Editing a nanobody against Psb28

The target is Psb28, a small protein associated with photosystem II, from the cyanobacterium Gloeothece citriformis.

Its sequence is: MAQIQFARGLVEDAIPTIRLTRSRTGDSGTATFYFESPNIFADEQTQEVTGMYLIDSEGEIVSREVKGKFINGKPHAIEAILIMNSPDEWERFMRFMERYAQEHGLEFTKA

The starting nanobody is: QVQLQESGGGLVQAGGSLRLSCAASGRISSILLMGWYRQAPGKEREFVATINILGSTDYADSVKGRFTISRDNAKNTVYLQMNSLKPEDTAVYYCAADTHVDFGRPQRRPEDYDYWGQGTQVTVSS

Folding the sequences together gives this model.
Amino acid sequence: MAQIQFARGLVEDAIPTIRLTRSRTGDSGTATFYFESPNIFADEQTQEVTGMYLIDSEGEIVSREVKGKFINGKPHAIEAILIMNSPDEWERFMRFMERYAQEHGLEFTKA
Amino acid sequence: QVQLQESGGGLVQAGGSLRLSCAASGRISSILLMGWYRQAPGKEREFVATINILGSTDYADSVKGRFTISRDNAKNTVYLQMNSLKPEDTAVYYCAADTHVDFGRPQRRPEDYDYWGQGTQVTVSS
Repeated sequence: MAQIQFARGLVEDAIPTIRLTRSRTGDSGTATFYFESPNIFADEQTQEVTGMYLIDSEGEIVSREVKGKFINGKPHAIEAILIMNSPDEWERFMRFMERYAQEHGLEFTKA
Repeated sequence: QVQLQESGGGLVQAGGSLRLSCAASGRISSILLMGWYRQAPGKEREFVATINILGSTDYADSVKGRFTISRDNAKNTVYLQMNSLKPEDTAVYYCAADTHVDFGRPQRRPEDYDYWGQGTQVTVSS
């Protein structure tokens, strides 16, 4: 089981685009997530974004680098950045990615 | 940096098979995406196939079902198995690699790749 939340307890159903970048040394990496029309914005009475929580059977990975994107004063997207500063963090994230992709049918190579 | 070296090209009759190899060296732990492109004389470089760090593959329609891309992580090598070859498959085949990968979008453009090999000639005779 793998899921993403922007407020604790509220599962995000929007499937992000994710750009991975790895340093030239391979010691670090960055994952940039873009969620268009995420369901945390579907109810103005819901909890506010407190972070990005990547949750699976091993626990959670947290990013506080989360920005709302607005059109005409209304939020329409979330951009979140996860920075991984060690091979261990990278490998932990890659295990989450594999689980999430399998469960949500994320196609990495199809148009 | 990253260096890519193709091998396995040659002359083959139509209907035959070839297996191309692309060996990566240098800072290979940074590579998240690898692929194959080809260029026939007088034509633009054309997407053939890609494989990413998670093993997901993508193929051009013209080769789907005939070509298979695969990766051997122990050898840091990517392969292109080419079956049922046709004269129109004649081209120089280039290996490409990149330190970025986008999930949820295809990466089929040559400009999506920072590293390129020197190419290997594949000639398919009728």

Residues are numbered sequentially along each chain, not by an antibody scheme. The site on the target comprises a strand from T17 to R22, the loop that follows it, a helical face bearing W90, M94, M97 and E98, and a tail around F108. At the outset, the nanobody's CDR3 loop pairs with the strand, CDR1 lies by the strand's end, and CDR2 meets the helix and tail. Every structure and outcome here comes from computation, with nothing measured in an experiment. Each mutant is made from the best design so far, the incumbent, and compared with it.

1. What does T57N do in CDR2? It is predicted to be neutral, so the starting design stays. The binder's T57 hydrogen bonds through its backbone to target T109, whereas asparagine pairs backbone to backbone with target F108 and K110. Both rely on the main chain, which may explain why exchanging these small polar side chains matters little.

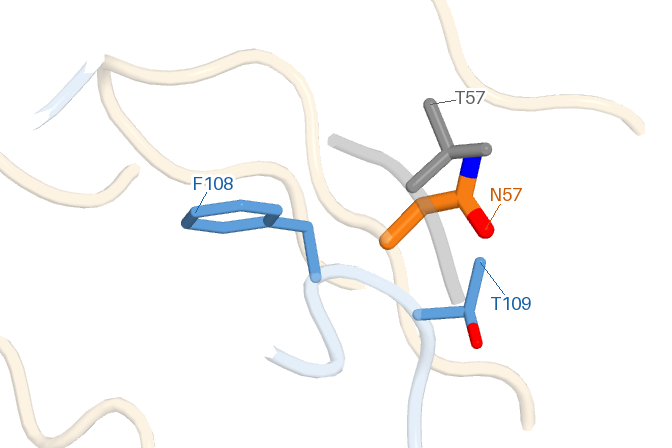
T57N is shown with the old side chain in gray, the new one in orange, and target F108 and T109 in blue. Dashes in these pictures mark polar contacts in a single prediction; the text goes by what most predictions agree on, which may be fewer bonds.

2. What happens when F103Y adds a hydroxyl in CDR3? Computed binding goes down sharply, and the edit is dropped. Phenylalanine bonds to the backbone of target I18 and rests among target I18, L20, M97 and F108. The mutant cannot be placed reliably, but such greasy surroundings would plausibly make a hydroxyl costly to bury.

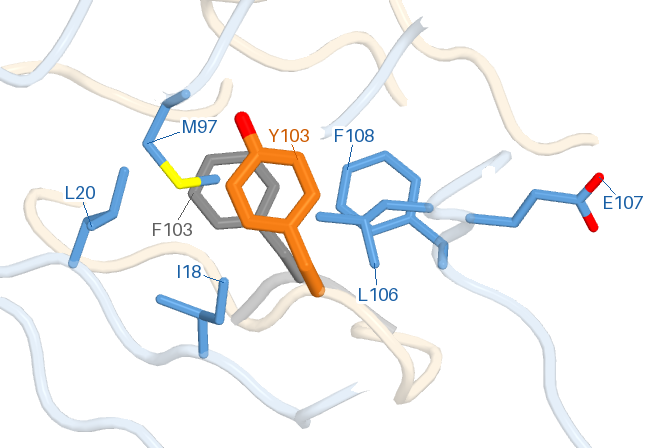
F103Y is shown with target I18, L20, M97 and F108.

3. How does the neighboring CDR3 edit D102Y fare? It is predicted to impair binding severely, and aspartate stays. The binder's D102 forms a salt bridge with target R19, which uncharged tyrosine cannot do. That loss is a likely cause, although the mutant's modelled position is too uncertain to show its contacts.

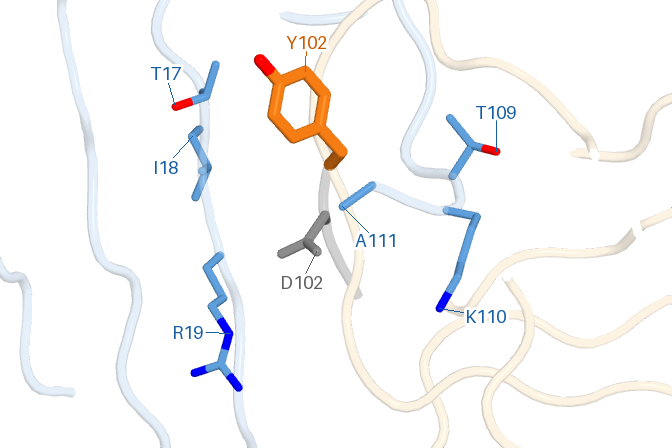
D102Y is shown near target T17, I18 and R19.

4. What if F103L replaces the CDR3 ring with a branched chain? This is predicted to improve binding, and the mutant becomes the incumbent. Leucine keeps the backbone bond to target I18 and still nestles against I18 and L20, while giving up target M97 and F108. A smaller hydrophobic group may sit more comfortably beside the strand, even though it touches less.

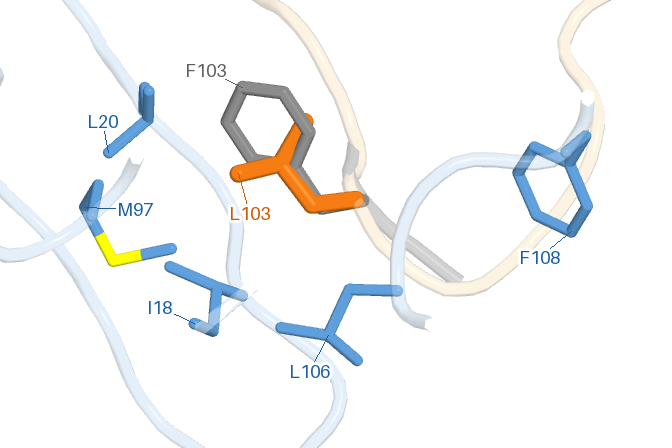
F103L is shown among target I18, L20, M97, L106 and F108.

5. What comes of T99L, earlier in CDR3? It is expected to enhance affinity and is carried forward with F103L. Threonine pairs with the backbone of target R22, whereas leucine only grazes target L20, T21 and R22. Elsewhere, the binder's T50 meets target F108, and CDR1 loses some contacts. These shifts do not readily explain the gain.

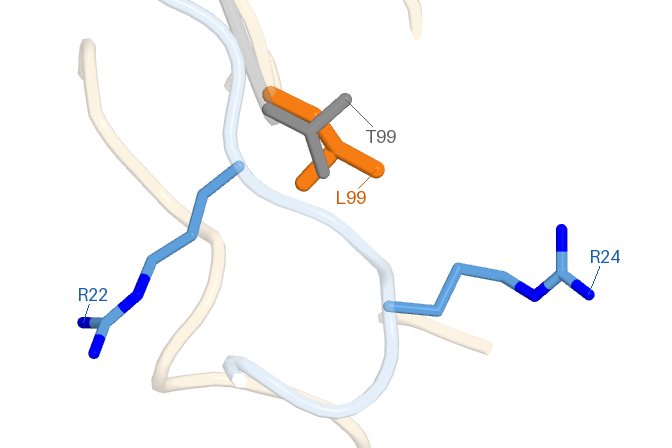
T99L is shown beside target R22 and R24.

6. How do T57Q in CDR2 and R105M in CDR3 act together? The pair is predicted to destabilize the complex and is set aside. Glutamine gains a backbone hydrogen bond to target T109. Methionine removes a positive charge near target R19 but makes little contact itself, and the binder's G104 loses its backbone bond with target E107. Neither edit can be blamed separately.

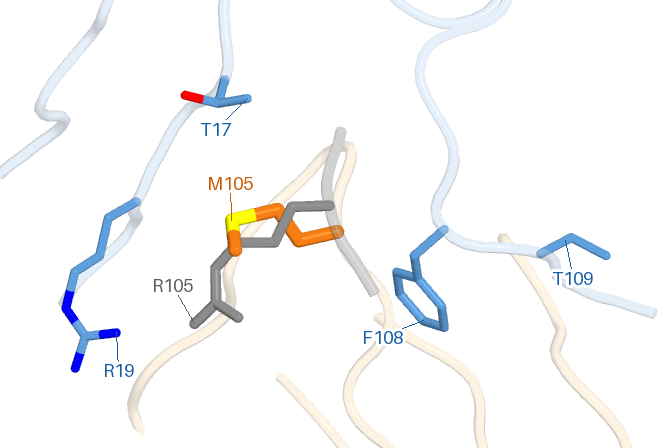
R105M is shown with target T17, R19, F108 and T109.

7. What follows when N52L and D58F make CDR2 more hydrophobic? Computed binding falls steeply, and the incumbent stands. The binder's N52 and D58 both lie against target F108, while the mutant has no dependable placement. Surrounding an aromatic ring with greasier side chains is evidently no guarantee of a fit, though either edit or both could be responsible.

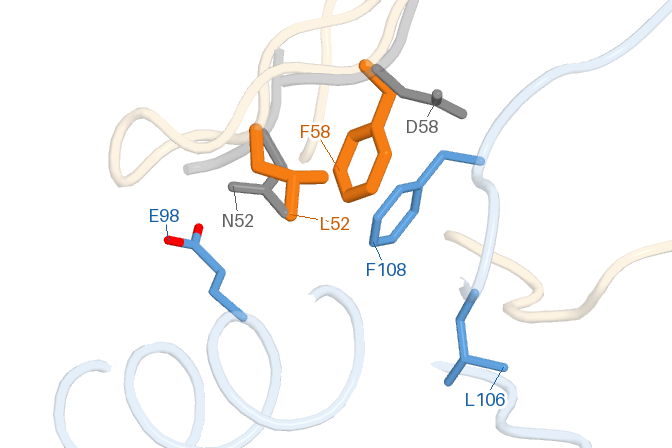
N52L and D58F are shown with target E98, L106 and F108, with the old binder laid onto the new pose.

8. What does L103Y do in the present CDR3? It is predicted to be strongly deleterious, so leucine remains. Tyrosine preserves the backbone bond to target I18 and the contacts with target I18, L20 and L106, and it also reaches M97 on the helix. The binder's I53, however, leaves target M94. As with F103Y, a bulky ring with a polar tip seems ill suited to this hydrophobic patch.

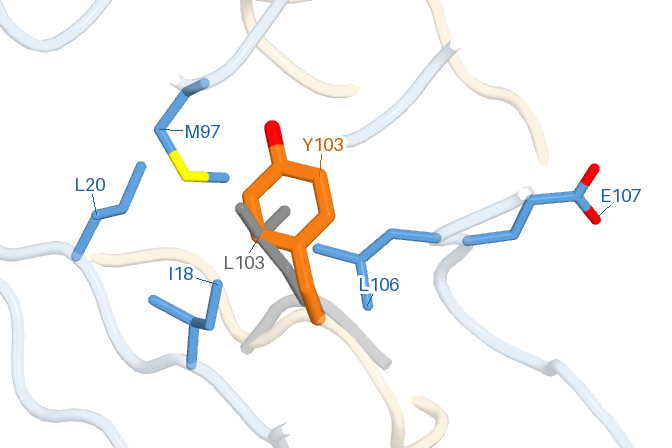
L103Y is shown among target I18, L20, M97 and L106.

9. And what of L54Y in CDR2? This edit is expected to reduce affinity and is not kept. Leucine leans on target M94 and E98; tyrosine does too, adding contact with target M97 and a hydrogen bond to the M94 backbone. Meanwhile the binder's L33, T50 and N52 stop packing against target F108. The gain on the helix may come at the tail's expense.

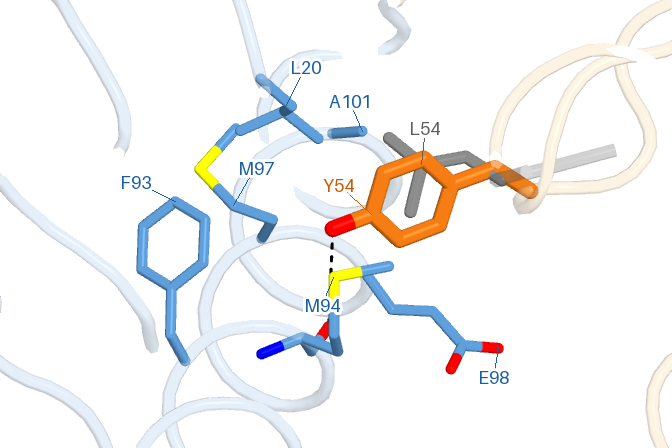
L54Y is shown against target M94, M97, E98 and A101.

10. What happens when S56G removes a CDR2 side chain? Computed binding goes down slightly, and serine stays. Serine touches target F108, whereas glycine merely brushes the tail. The binder's T57 gains backbone bonding to target T109, but its G104 loses the bond to target E107. That near balance may account for the small effect.

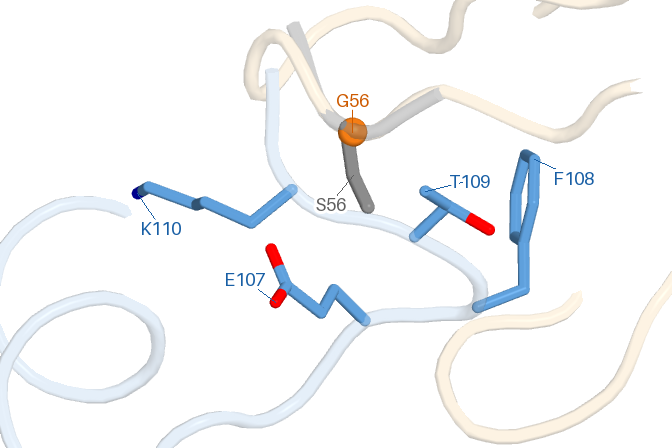
S56G is shown alongside target E107, F108, T109 and K110.

11. How does CDR3 respond to the polar edit L99N? It is predicted to impair binding slightly, leaving the incumbent in place. Where leucine hardly reaches the strand, asparagine hydrogen bonds to the backbone of target R22 through both main chain and side chain. Yet the binder's L33, T50 and N52 again lose their packing on target F108, which perhaps outweighs the new bonds.

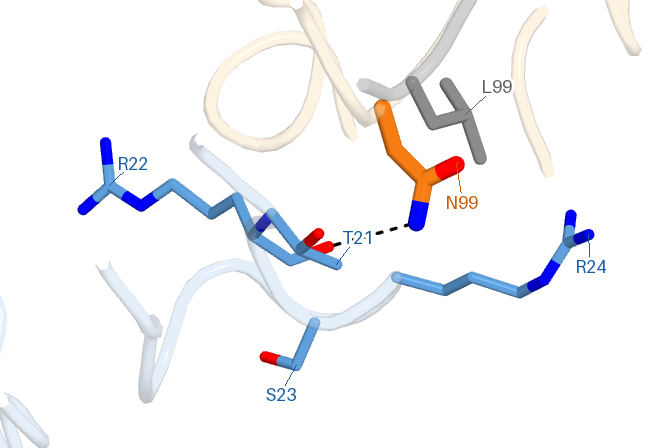
L99N is shown beside target T21, R22, S23 and R24.

12. What if L103F returns CDR3's original phenylalanine? The reversal is predicted to destabilize the complex and is discarded. The ring retains leucine's contacts and adds target M97, but the binder's I53 parts from target M94, just as with L103Y. This suggests that the ring itself carries a cost, to which tyrosine's hydroxyl adds.

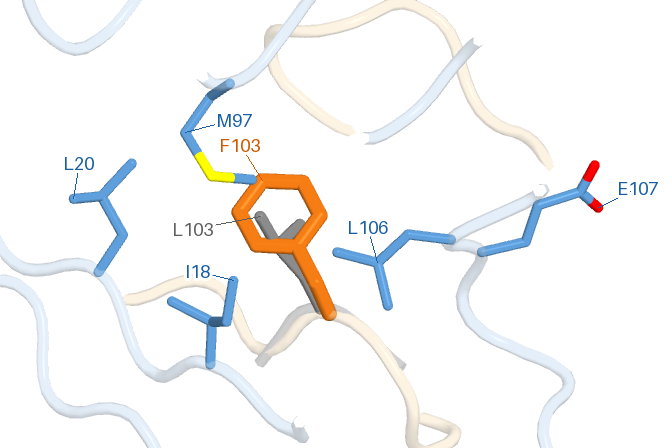
L103F is shown among target I18, L20, M97 and L106.

13. What is the effect of R105L in CDR3? Computed binding goes down, and the incumbent is unchanged. Arginine sits near the similarly charged target R19, while leucine settles against target T17 and A111. Elsewhere, the binder's L54 loses target M94 and its L103 loses target L106. Relieving the apparent repulsion does not suffice in this mutant.

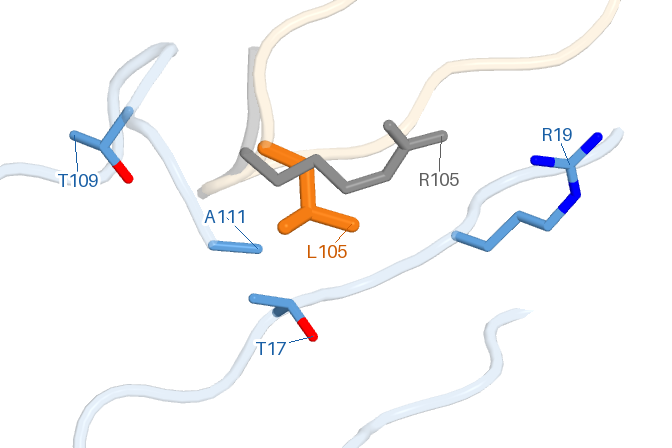
R105L is shown with target T17, R19, T109 and A111.

14. Where does N52V in CDR2 lead? It is predicted to be deleterious, so asparagine is retained. Valine touches target T109 instead of F108, and the binder's L33 and T50 lose F108 as well, while its L54 leaves target E98. Asparagine may help hold the arrangement around the target's ring, a reading that also fits the mutant containing N52L.

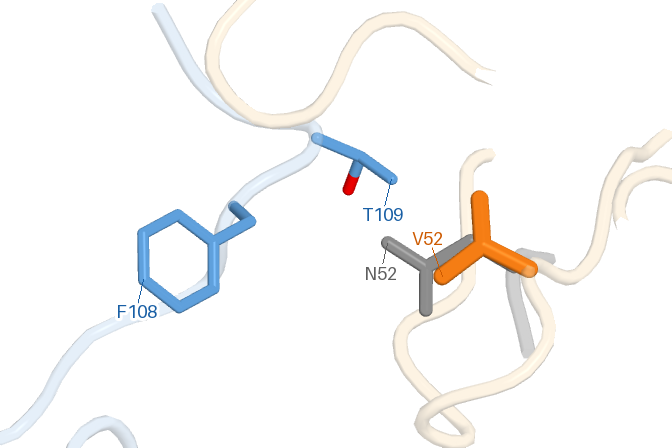
N52V is shown next to target F108 and T109.

15. What changes when L103I moves a side chain's branch point in CDR3? Computed binding is about the same, and leucine keeps its place. Isoleucine holds the backbone bond to target I18 and the packing on target L20 and L106, trading side chain contact with I18 for M97. Touching target M97 therefore seems harmless in itself, and the preference appears to be for aliphatic over aromatic shapes.

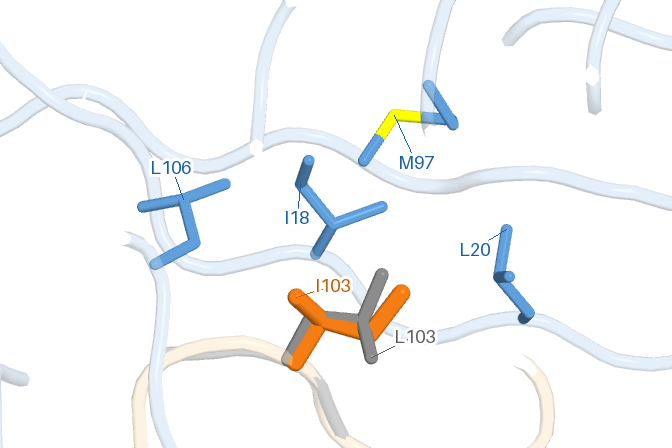
L103I is shown among target I18, L20, M97 and L106.

16. What do D98S and R105L do together in CDR3? They are predicted to stabilize the complex, and this mutant becomes the incumbent. Leucine removes the charge near target R19, touches target T17 and now pairs with the backbone of target F108. Neither aspartate nor serine at binder position 98 contacts the target steadily. Since R105L alone lowers computed binding, D98S makes the difference here, perhaps by letting the loop settle differently. Its effect without R105L is untested.

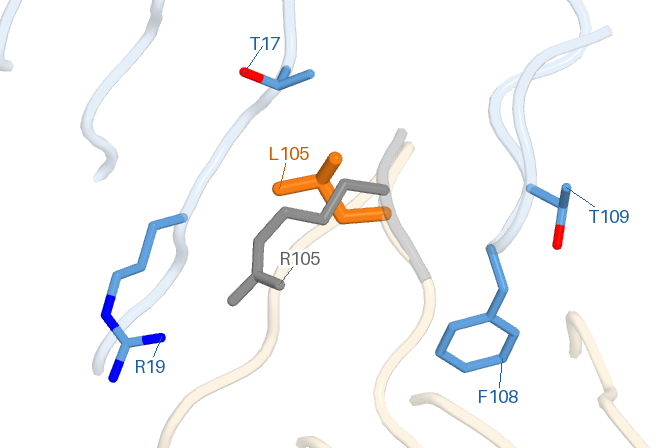
R105L is shown with target T17, R19, F108 and T109.

17. What does the charge reversal R27D bring to CDR1? It is expected to reduce affinity, and arginine stays. The binder's R27 bonds through its backbone to target R24, which aspartate scarcely touches despite its opposite charge. The binder's S29 also loses its bonds to the backbone of target S23 and R24, though its S30 takes up similar ones. The loop's arrangement may matter more here than charge.

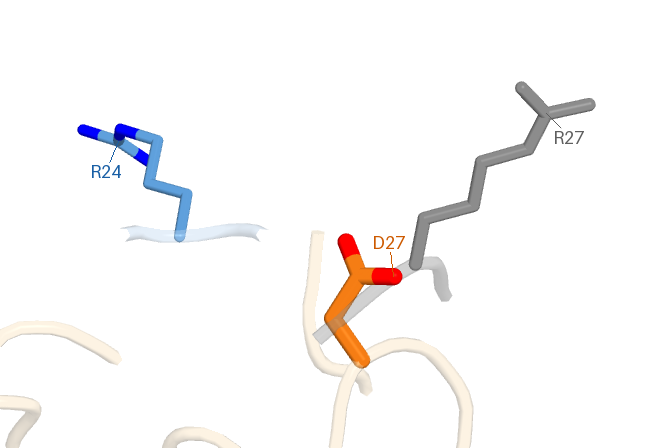
R27D is shown near target R24.

18. How do L32Y in CDR1 and H100D in CDR3 fare as a pair? They are predicted to impair binding greatly, and neither is kept. Tyrosine retains leucine's contacts with target L20, T21 and W90 and adds a hydrogen bond to target R22. Aspartate exchanges histidine's hydrogen bonds to target R19 and T21 for a salt bridge with R19. The binder's R27 and S29 lose bonds to the target loop, which may contribute, but the two edits' effects cannot be separated.

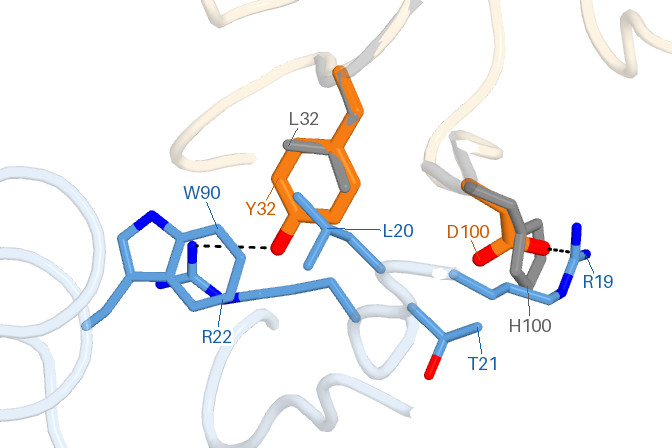
L32Y and H100D are shown with target R19, L20, T21, R22 and W90.

The best design overall is mutant 16, which carries D98S, T99L, F103L and R105L. It is predicted to bind far better than the starting nanobody, and its interface is modelled with confidence.

Its sequence is: QVQLQESGGGLVQAGGSLRLSCAASGRISSILLMGWYRQAPGKEREFVATINILGSTDYADSVKGRFTISRDNAKNTVYLQMNSLKPEDTAVYYCAASLHVDLGLPQRRPEDYDYWGQGTQVTVSS

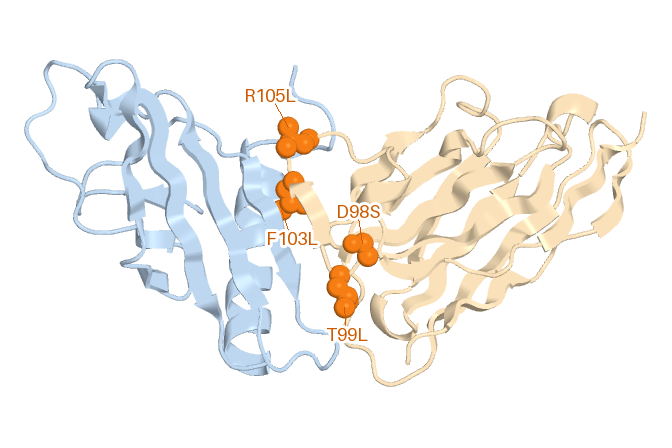
The final complex is shown with the target in pale blue, the binder in pale orange, and the side chains that differ from the start as orange spheres.

What, then, does this target want from a binder? The predictions favor a CDR3 that pairs with both strand and tail through its backbone: binder L99, V101 and L103 with target R22, L20 and I18, and binder G104 and L105 with target E107 and F108. They favor leucine or isoleucine at binder position 103, and aspartate at 102 facing target R19. Leucine is preferred at binder position 99, though only narrowly over asparagine, and at 105 it helps only in the company of S98.

Around that core, the predictions favor keeping target F108 cradled by the binder's L33 and its small polar T50, N52, S56 and D58, with the aliphatic I53 and L54 against the target helix. They also favor leaving the binder's R27 and S29 along the loop at target R24, and its L32 and H100 on the strand, although those two are only tested together.

The things to avoid, by these predictions, are aromatic rings at binder position 103, tyrosine at 102 or 54, a hydrophobic replacement at 52, and aspartate at 27. An added hydrogen bond or salt bridge is not enough to recommend an edit, because several mutants gain one while losing contacts elsewhere, and their computed binding goes down.